# Mutational analysis of a computed minibinder at a glutaredoxin active-site face

The site examined here posed a mixed chemical problem. Aromatic and aliphatic side chains formed a greasy surface suited to nonpolar contacts, while acidic and basic residues around it called for partners of opposite charge. Exposed backbone groups also needed polar partners. A small binder therefore had to bury nonpolar surface without leaving charged or polar groups poorly matched.

The target was a glutaredoxin domain-containing protein from Shewanella, and the sequence used may represent one domain of it. Glutaredoxins are small redox proteins, many of which use a Cys-X-X-Cys motif in thiol-disulfide chemistry.

Target sequence: MKEDNVKKIFILCVLFAIYQNWPLFPKKYDQTNEVVLYATDWCGYCEKARVFFDKNNIAYTEFDIEKSAEGRRRYENLGGDSIPLLDINGSIIRGYNERKMAQQLYEKR

Starting binder, a 70-residue minibinder: GEDDEPVPEIDRRSALAMADSVYDDDGARMSDDELVAEIRRRMDRFMPGKFRRLEPAIRERLRAARAAAA

Modelled complex:
């Protein structure tokens, strides 16, 4: 019997242990960006933002500021002065601005 | 900004969608004038400067929605 198999099993166990501890961080590494969209169902520029995120495969959380109490509260805490309002990785973008949106999405990732 | 410039389609679509949303929430209990006042309040906050040119389209949309509901 080759002792090489024992070494391979040990290495696999170490890699498995590392892998098991790896998920202690959010698996949302693949969601690379934390994007929150404050919007309404009627806002045309909000729809442009949705299309931009969908086209670029960017996951986002949306709050309707007219129908969600939590969404409205968060929006007002951020100043509540424009729509759409975007929080991309902690950077607040007021209104639709594709250049600023792309900049925050690339620089944070 | 000139008064004779066409209203951008994105702004028109947004105003009409807002009218639909307000009508769906309050149309049964508010007159068209009350609905227009609420729409104006929201537009002045979120789409400043756009209400005046879009008001006729908004009123037509509300009349159509009310007629369809009757």
């Amino acid at each position: 019997m080759k002792e090489d198999n024992v070494k391979k099993i040990f290495i696999l166990c170490v890699l498995f242990a590392i892998y098991q501890n790896w998920p202690l961080f959010p698996k949302k590494y693949d969601q690379t960006n934390e994007v929150v969209l404050y919007a309404t169902d009627w806002c045309g520029y909000c729809e442009k933002a949705r299309v931009f995120f969908d086209k670029n495969n960017i996951a986002y959380t949306e709050f309707d500021i007219e129908k969600s109490a939590e969404g409205r509260r968060r929006y007002e805490n951020l100043g509540g002065d424009s729509i759409p309002l975007l929080d991309i990785n902690g950077s607040i973008i007021r209104g639709y601005n594709e250049r600023k949106m792309a900049q925050q999405l690339y620089e944070k990732r | 900004g000139e008064d004779d410039e066409p209203v951008p389609e994105i702004d028109r679509r947004s105003a009409l969608a807002m009218a639909d949303s307000v009508y769906d929430d309050d149309g049964a209990r508010m007159s068209d004038d009350e609905l227009v006042a609420e729409i104006r309040r929201r537009m002045d906050r979120f789409m400043p400067g756009k209400f005046r040119r879009l008001e006729p389209a908004i009123r037509e949309r509300l009349r159509a929605a009310r007629a369809a509901a009757a």

Every structure and every effect on binding described here was computed, not measured: a structure prediction model built each complex, and its scoring of the interface decided each call.

In the starting model, the nonpolar part of the target site comprised Trp42, Tyr45, Ile65, Tyr75 and Ile83. Binder helix 1 placed Ile10 against target Gly44, Tyr45 and Lys48, and set Ala17 and Met18 against target Trp42. Its Ser14 side chain hydrogen-bonded to the backbone of target Gly44. From binder helix 2, Phe46 reached target Trp42, Ile65, Tyr75 and Ile83, while Arg42 and Arg45 formed salt bridges with target Glu66 and Glu76 respectively. Arg45 also hydrogen-bonded to the backbone of target Gly80. Met47, in the following loop, contacted target Trp42. This design was the first baseline.

## 1. S14K

The mutation S14K, in binder helix 1, was predicted to be deleterious, and the baseline was kept. Ser14 had used its short side chain to hydrogen-bond to the backbone of target Gly44. With lysine there, the model could not place the binder with confidence, so no replacement contact could be read. A likely reason is that a long, charged side chain was a poor substitute for a small hydroxyl group at this spot.

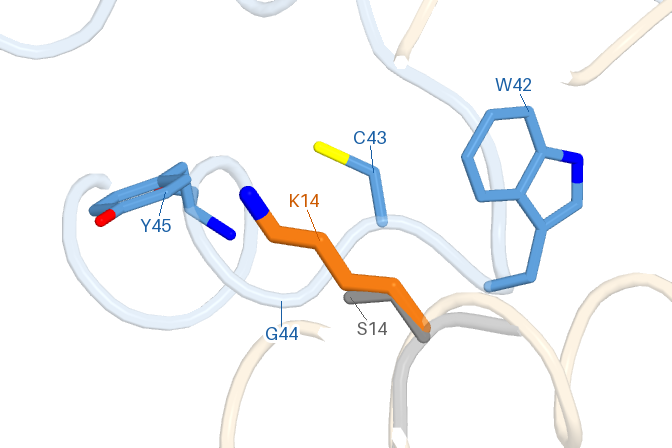
Close-up of S14K, with the variant laid onto the earlier design's pose: old side chain gray, new one orange, and target residues Trp42, Cys43, Gly44 and Tyr45 blue. Dashes in these pictures mark polar contacts in a single prediction; only those that persist from model to model count as bonds in the text.

## 2. M47L

The mutation M47L, in the loop after binder helix 2, was predicted to be roughly neutral, and the baseline was retained. Met47 had rested against target Trp42; Leu47 made only a marginal contact with the same ring. Both side chains are nonpolar and of similar size, which may be why the exchange cost little.

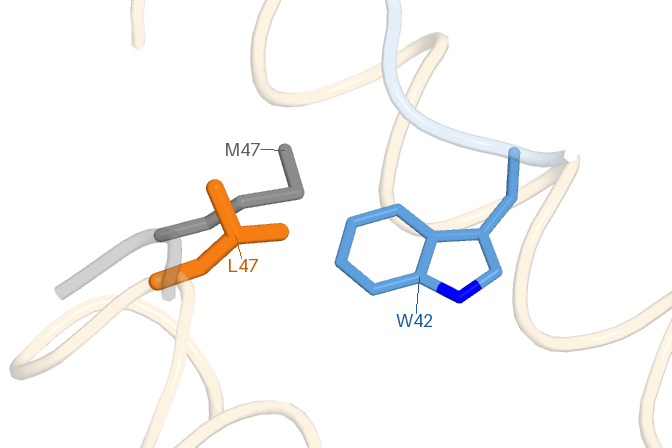
Close-up of M47L beside target Trp42.

## 3. F46A

The mutation F46A, in binder helix 2, was predicted to be deleterious and was not carried forward. Phe46 had filled the space among target Trp42, Ile65, Tyr75 and Ile83. Once it was cut back to alanine, the predicted placement became unreliable. The loss probably reflects the missing aromatic bulk, since a single methyl group cannot cover so broad a nonpolar surface.

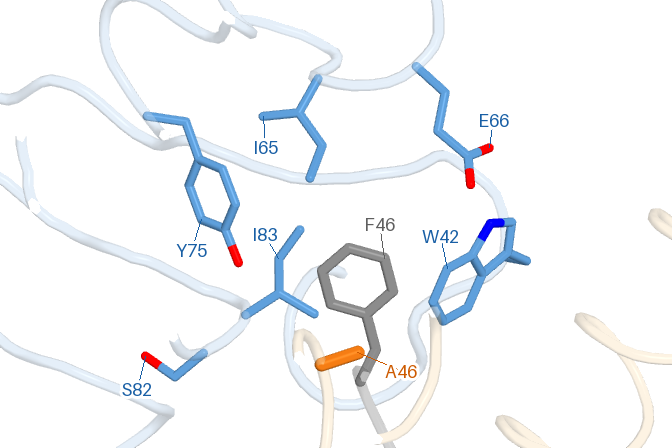
Close-up of F46A with target residues Trp42, Ile65, Glu66, Tyr75, Ser82 and Ile83.

## 4. S14L and R42Y

The paired mutations S14L, in helix 1, and R42Y, in helix 2, were predicted to be deleterious together, so the baseline stood. In the baseline, Ser14 hydrogen-bonded to the backbone of target Gly44, and Arg42 formed a salt bridge with target Glu66. Neither contact could be traced in the variant, whose pose was uncertain. Leucine cannot form the side-chain hydrogen bond and tyrosine lacks arginine's positive charge, so either change could plausibly have contributed; this step did not separate them.

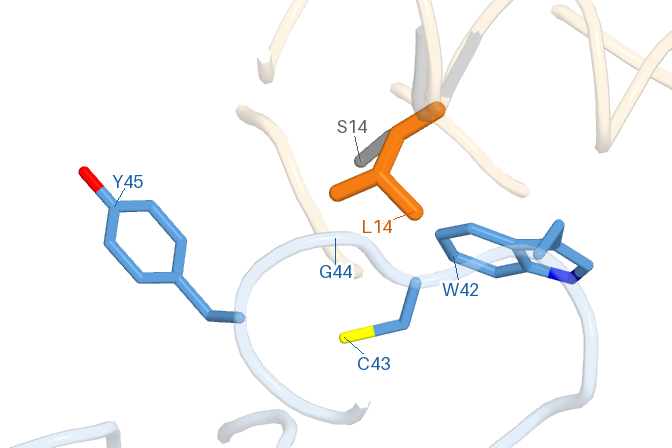
Close-up of S14L, with the variant laid onto the earlier design's pose, near target residues Trp42, Cys43, Gly44 and Tyr45.

## 5. S14I, M18F and R42N

The mutations S14I and M18F, both in helix 1, and R42N, in helix 2, were jointly predicted to be deleterious, and the baseline was unchanged. They replaced the serine that bonded to the backbone of target Gly44, the methionine lying against target Trp42, and the arginine paired with target Glu66. The model offered no dependable arrangement for the triple variant. The loss of a hydroxyl and of a positive charge may have mattered, but the share owed to each mutation, including the larger ring at position 18, remained unknown.

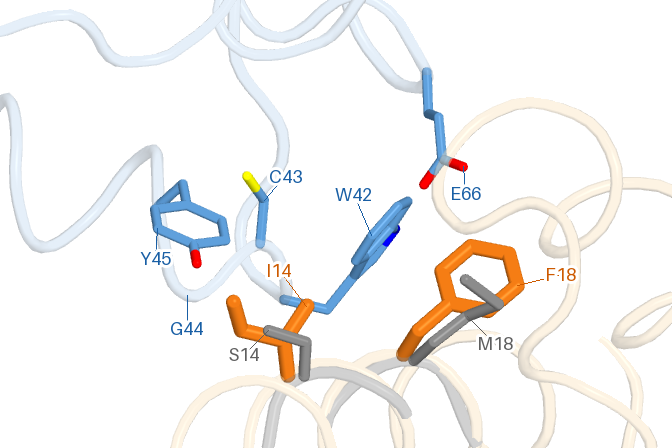
Close-up of S14I and M18F, with the variant laid onto the earlier design's pose, near target residues Trp42, Cys43, Gly44, Tyr45 and Glu66.

## 6. M18Y

The mutation M18Y, in binder helix 1, was predicted to be deleterious when made alone, and the baseline was kept. Met18 had contacted target Trp42 through a flexible, nonpolar side chain. The tyrosine variant had no trustworthy placement, so a new ring-to-ring contact could not be claimed. Tyrosine is bulkier and carries a polar hydroxyl, and one or both features may have suited this position poorly.

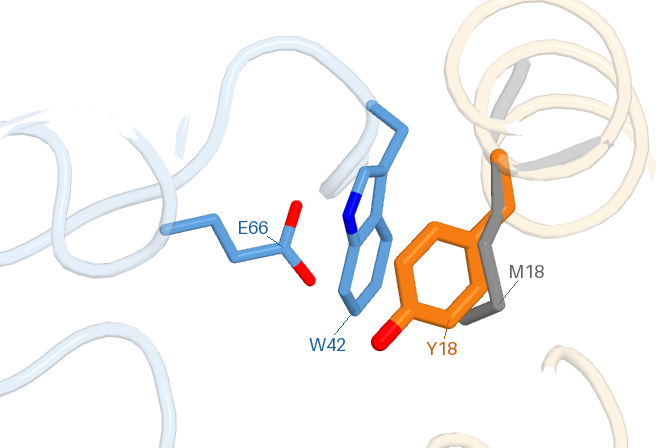
Close-up of M18Y, with the variant laid onto the earlier design's pose, near target residues Trp42 and Glu66.

## 7. R45V

The mutation R45V, in binder helix 2, was predicted to be deleterious, leaving the baseline in place. Arg45 had served two polar roles: a salt bridge with target Glu76 and a side-chain hydrogen bond to the backbone of target Gly80. Valine can do neither, which probably accounts for the loss. The variant's binding pose was itself uncertain.

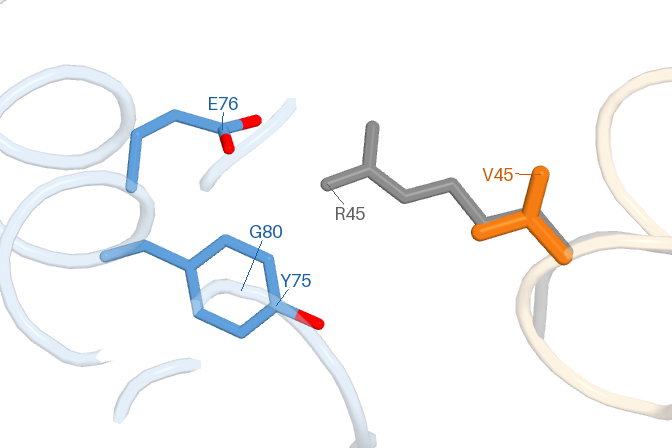
Close-up of R45V, with the variant laid onto the earlier design's pose, near target residues Tyr75, Glu76 and Gly80.

## 8. M18L

The mutation M18L, in binder helix 1, was predicted to be strongly beneficial and became the new baseline. Both the old methionine and the new leucine lay against target Trp42, so the listed contact did not explain the size of the gain. Leucine is more compact and less flexible than methionine, and a better fit beside the tryptophan is a possible reason, though only an inference.

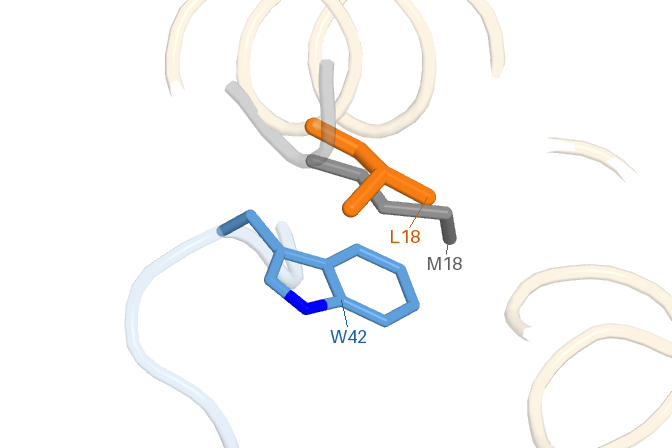
Close-up of M18L beside target Trp42.

## 9. L18F and P48F

The mutations L18F, in helix 1, and P48F, in the loop after helix 2, were together predicted to be strongly deleterious; the baseline, with Leu18, was retained. Leu18 had contacted target Trp42, whereas Pro48 had made only slight contact with target Asp81. Neither phenylalanine could be assigned a reliable contact. Added aromatic bulk may have been hard to accommodate, but the step did not show at which position.

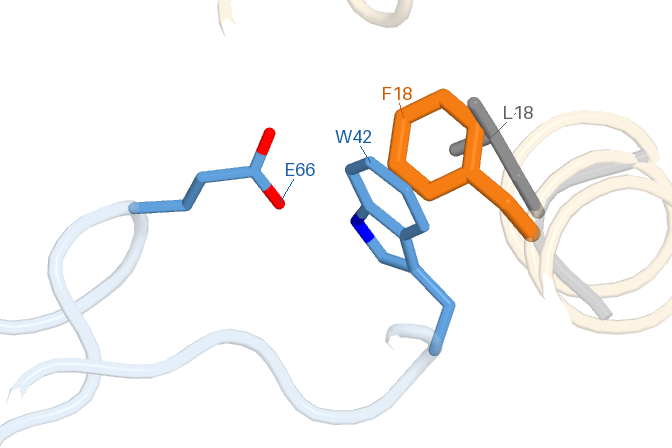
Close-up of L18F, with the variant laid onto the earlier design's pose, near target residues Trp42 and Glu66.

## 10. R13K, R45M and P48F

The mutations R13K, in helix 1, R45M, in helix 2, and P48F, in the following loop, were predicted to be strongly deleterious as a set, and none was carried forward. Arg13 and Pro48 had only grazed target Gly44 and Asp81, respectively. Arg45 had the more substantial role, pairing with target Glu76 and hydrogen-bonding to the backbone of target Gly80. Methionine has no charge with which to keep that salt bridge, a plausible part of the loss, but the three effects could not be divided. The interface was not confidently modelled.

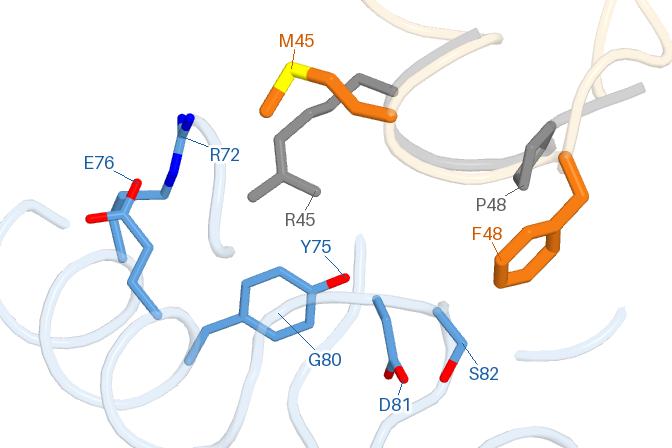
Close-up of R45M and P48F near target residues Arg72, Tyr75, Glu76, Gly80, Asp81 and Ser82.

## 11. L18M, S21R and A65K

The mutations L18M and S21R, in helix 1, and A65K, in helix 3, were predicted to be deleterious in combination, so the baseline kept Leu18, Ser21 and Ala65. Met18 still lay against target Trp42, and Arg21 formed a salt bridge with target Asp41 where Ser21 had made no steady contact. Position 65 touched nothing on the target before or after. The new ion pair therefore did not rescue the set. The return to methionine at position 18 may have contributed, in keeping with the gain from the reverse exchange, but A65K could not be excluded.

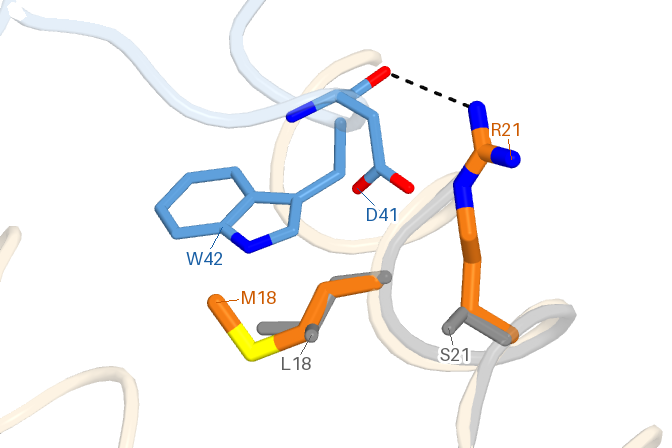
Close-up of S21R and L18M near target residues Asp41 and Trp42.

## 12. S21R

The mutation S21R, tested alone in binder helix 1, was predicted to be beneficial and joined the baseline. Ser21 had no steady target partner. Arg21 lay against target Asp41, formed a salt bridge with it and hydrogen-bonded to its backbone. The pairing of opposite charges offers a straightforward reason for the improvement.

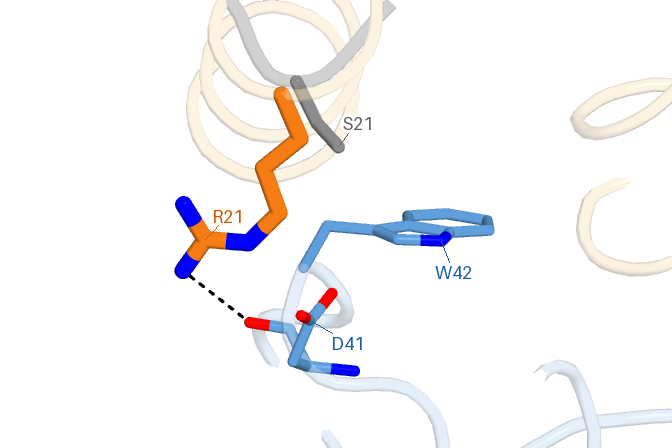
Close-up of S21R near target residues Asp41 and Trp42.

## 13. D4N

The mutation D4N, in the binder's N-terminal loop, was predicted to be about neutral, and the baseline was left as it was. Neither Asp4 nor Asn4 made a steady contact with the target. Removing a negative charge here had no clear predicted consequence, as might be expected for a residue without a partner.

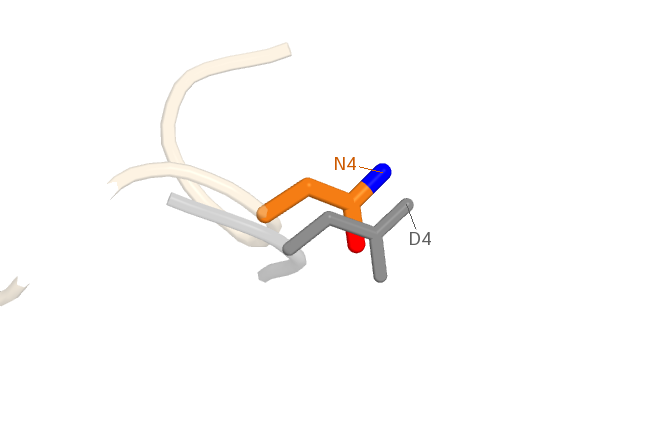
Close-up of D4N, with no target residue close enough to be drawn.

## 14. I10D, S14A and M47P

The mutations I10D and S14A, in helix 1, and M47P, in the loop after helix 2, were predicted to be strongly deleterious together, and the baseline was kept. They removed a nonpolar contact with target Gly44, Tyr45 and Lys48, a hydrogen bond to the backbone of target Gly44, and a contact with target Trp42. No interface could be assigned with confidence afterward. Losing both nonpolar surface and a hydroxyl group is a reasonable explanation for the set, though not for any one member.

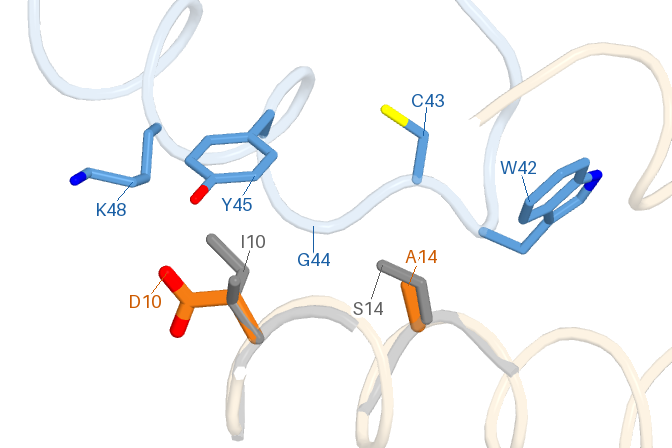
Close-up of I10D and S14A, with the variant laid onto the earlier design's pose, near target residues Trp42, Cys43, Gly44, Tyr45 and Lys48.

## 15. M43A

The mutation M43A, in binder helix 2, was predicted to be deleterious and was not adopted. Neither Met43 nor Ala43 made a steady contact with the target, so the interface did not explain the result. The smaller side chain may have weakened packing within the binder, but the contacts neither show nor exclude this.

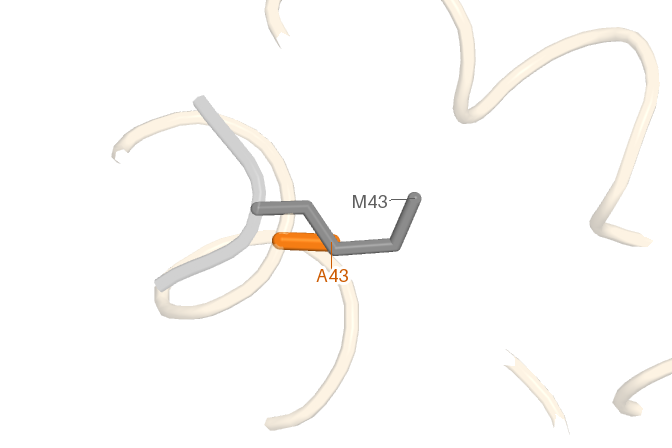
Close-up of M43A, with no target residue close enough to be drawn.

## 16. I10D

The mutation I10D, now made alone in helix 1, was predicted to be deleterious, and the baseline retained Ile10. Asp10 still lay against target Tyr45 and Lys48 and gained a salt bridge with Lys48, but contact with target Gly44 was lost. Elsewhere, Ser14 came to rest against target Trp42. The new charge pair evidently did not offset the change in the model's assessment, perhaps because aspartate offers less nonpolar surface than isoleucine.

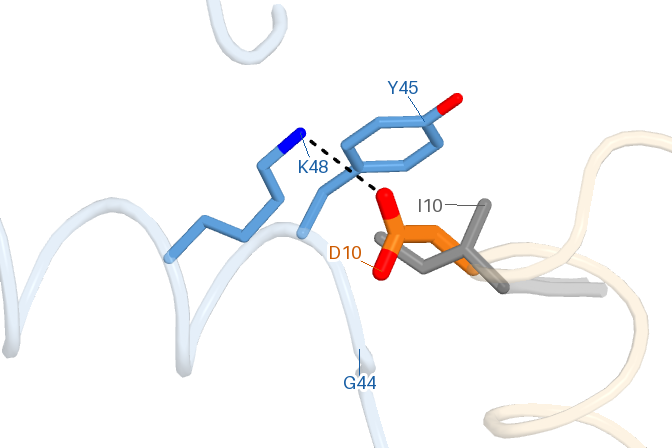
Close-up of I10D near target residues Gly44, Tyr45 and Lys48.

## 17. D3Y, D4N and V7E

The mutations D3Y, D4N and V7E, all in the N-terminal loop, were predicted to be beneficial together and were carried into the baseline. None of the original residues had made a steady target contact. Tyr3 now lightly touched target Arg94 and Gly95; Asn4 lay against target Tyr96 and its side chain hydrogen-bonded to that residue's backbone. Glu7 formed a salt bridge with target Lys48, while its own backbone hydrogen-bonded to target Tyr45. A close approach between binder Arg45 and target Arg72, which carry like charges, also disappeared. The added polar and charged contacts plausibly helped. D4N had been neutral alone, but the contributions of D3Y and V7E were not isolated.

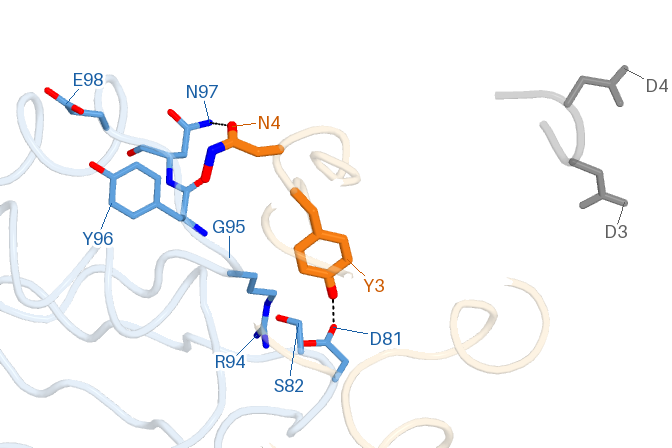
Close-up of D4N and D3Y, with the old binder laid onto the new pose, near target residues Asp81, Ser82, Arg94, Gly95, Tyr96, Asn97 and Glu98.

## 18. D24E and K50L

The mutations D24E, in helix 1, and K50L, in helix 3, were predicted to be beneficial as a pair and became part of the baseline. Neither position touched the target before or after, so direct contacts did not account for the gain. Elsewhere, Asn4 gained a side-chain hydrogen bond to the backbone of target Ile83, and Asp11 lay against target Tyr45 and hydrogen-bonded to it. Binder Arg21 also no longer sat near the like-charged target Lys67. These shifts accompanied the improvement, but how the two mutations might have caused them remained unclear.

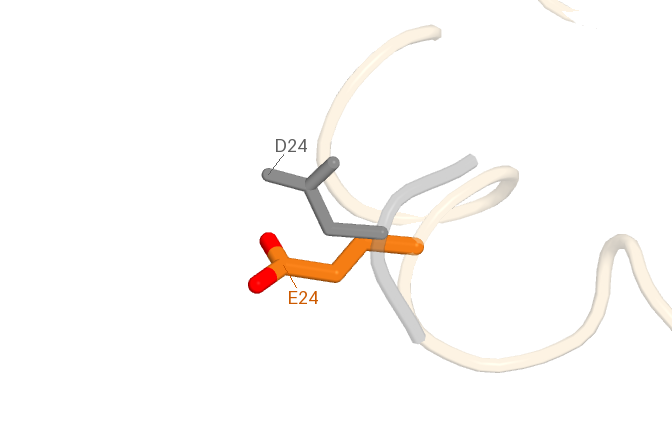
Close-up of D24E, with no target residue close enough to be drawn.

## 19. L18G

The mutation L18G, in binder helix 1, was predicted to be strongly deleterious, and the baseline was retained. Leu18 had supplied a nonpolar side chain against target Trp42. Glycine has no side chain to replace it, and the model lost confidence in the binder's placement. The missing nonpolar surface is the likely reason; glycine's greater backbone freedom may also have disturbed the helix.

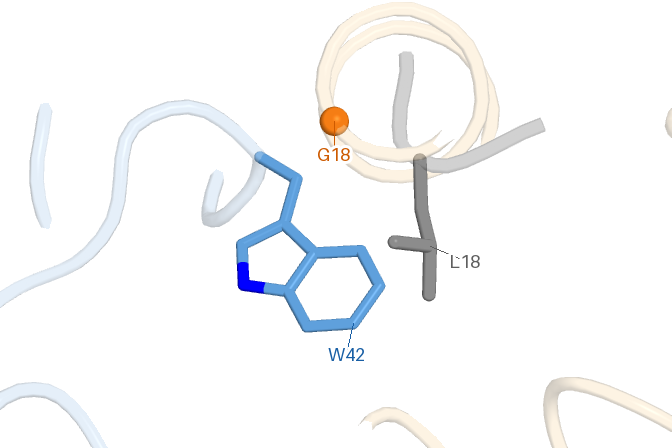
Close-up of L18G beside target Trp42.

## The final design

The best design was therefore the baseline formed at step 18. It combined M18L, S21R, D3Y, D4N, V7E, D24E and K50L, and was predicted to be a far stronger binder than the starting design. Its modelled interface was confident, although binder Arg45 again lay near the like-charged target Arg72 while keeping its contacts with target Glu76 and Gly80.

Final binder sequence: GEYNEPEPEIDRRSALALADRVYEDDGARMSDDELVAEIRRRMDRFMPGLFRRLEPAIRERLRAARAAAA

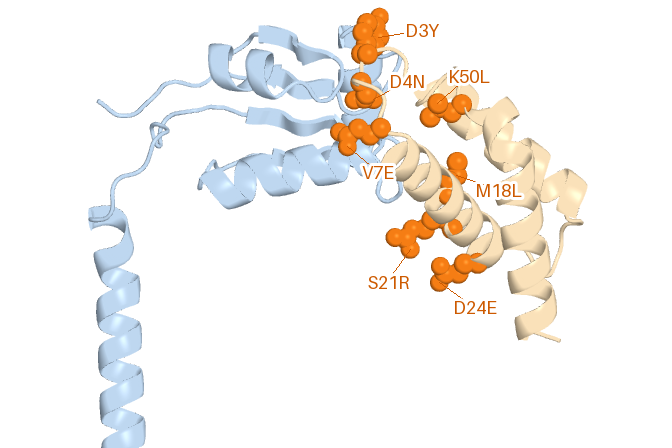
The whole final complex, with the target pale blue, the binder pale orange, and side chains that differ from the start shown as orange spheres.

## What this target wants from a binder

The predictions favor a nonpolar core facing target Trp42, Tyr45, Ile65, Tyr75 and Ile83. At binder position 46, phenylalanine was preferred to alanine. Position 18 favored leucine over methionine; tyrosine and glycine were each unfavorable alone, while phenylalanine appeared only in unfavorable combinations. A compact aliphatic side chain is thus the best-supported choice there. Position 10 favored isoleucine, and aspartate was unfavorable even with a modelled salt bridge to target Lys48. Position 47 tolerated methionine or leucine, while proline was tested only within an unfavorable set.

Around this core, the predictions favor matched charge. Arginine at position 21 suited target Asp41, and arginine at position 45 suited target Glu76 and the backbone of Gly80. Arginine at position 42 had a suitable partner in target Glu66, but its replacements were always tested alongside changes at position 14, so its importance is less certain. At position 14, the small hydroxyl of serine appeared well matched to the backbone of target Gly44. Lysine was unfavorable alone; leucine, isoleucine and alanine failed only in combinations.

The N-terminal loop offered room to extend the interface, with tyrosine, asparagine and glutamate at positions 3, 4 and 7 favored as a group. The predictions also advise care away from the contact surface: M43A was unfavorable, and D24E with K50L favorable, without direct contacts to explain either. The choices to avoid are therefore a truncated nonpolar core, a bulky or absent side chain at position 18, and the loss of arginine at position 45. A new salt bridge should not be assumed to repay the nonpolar surface given up for it.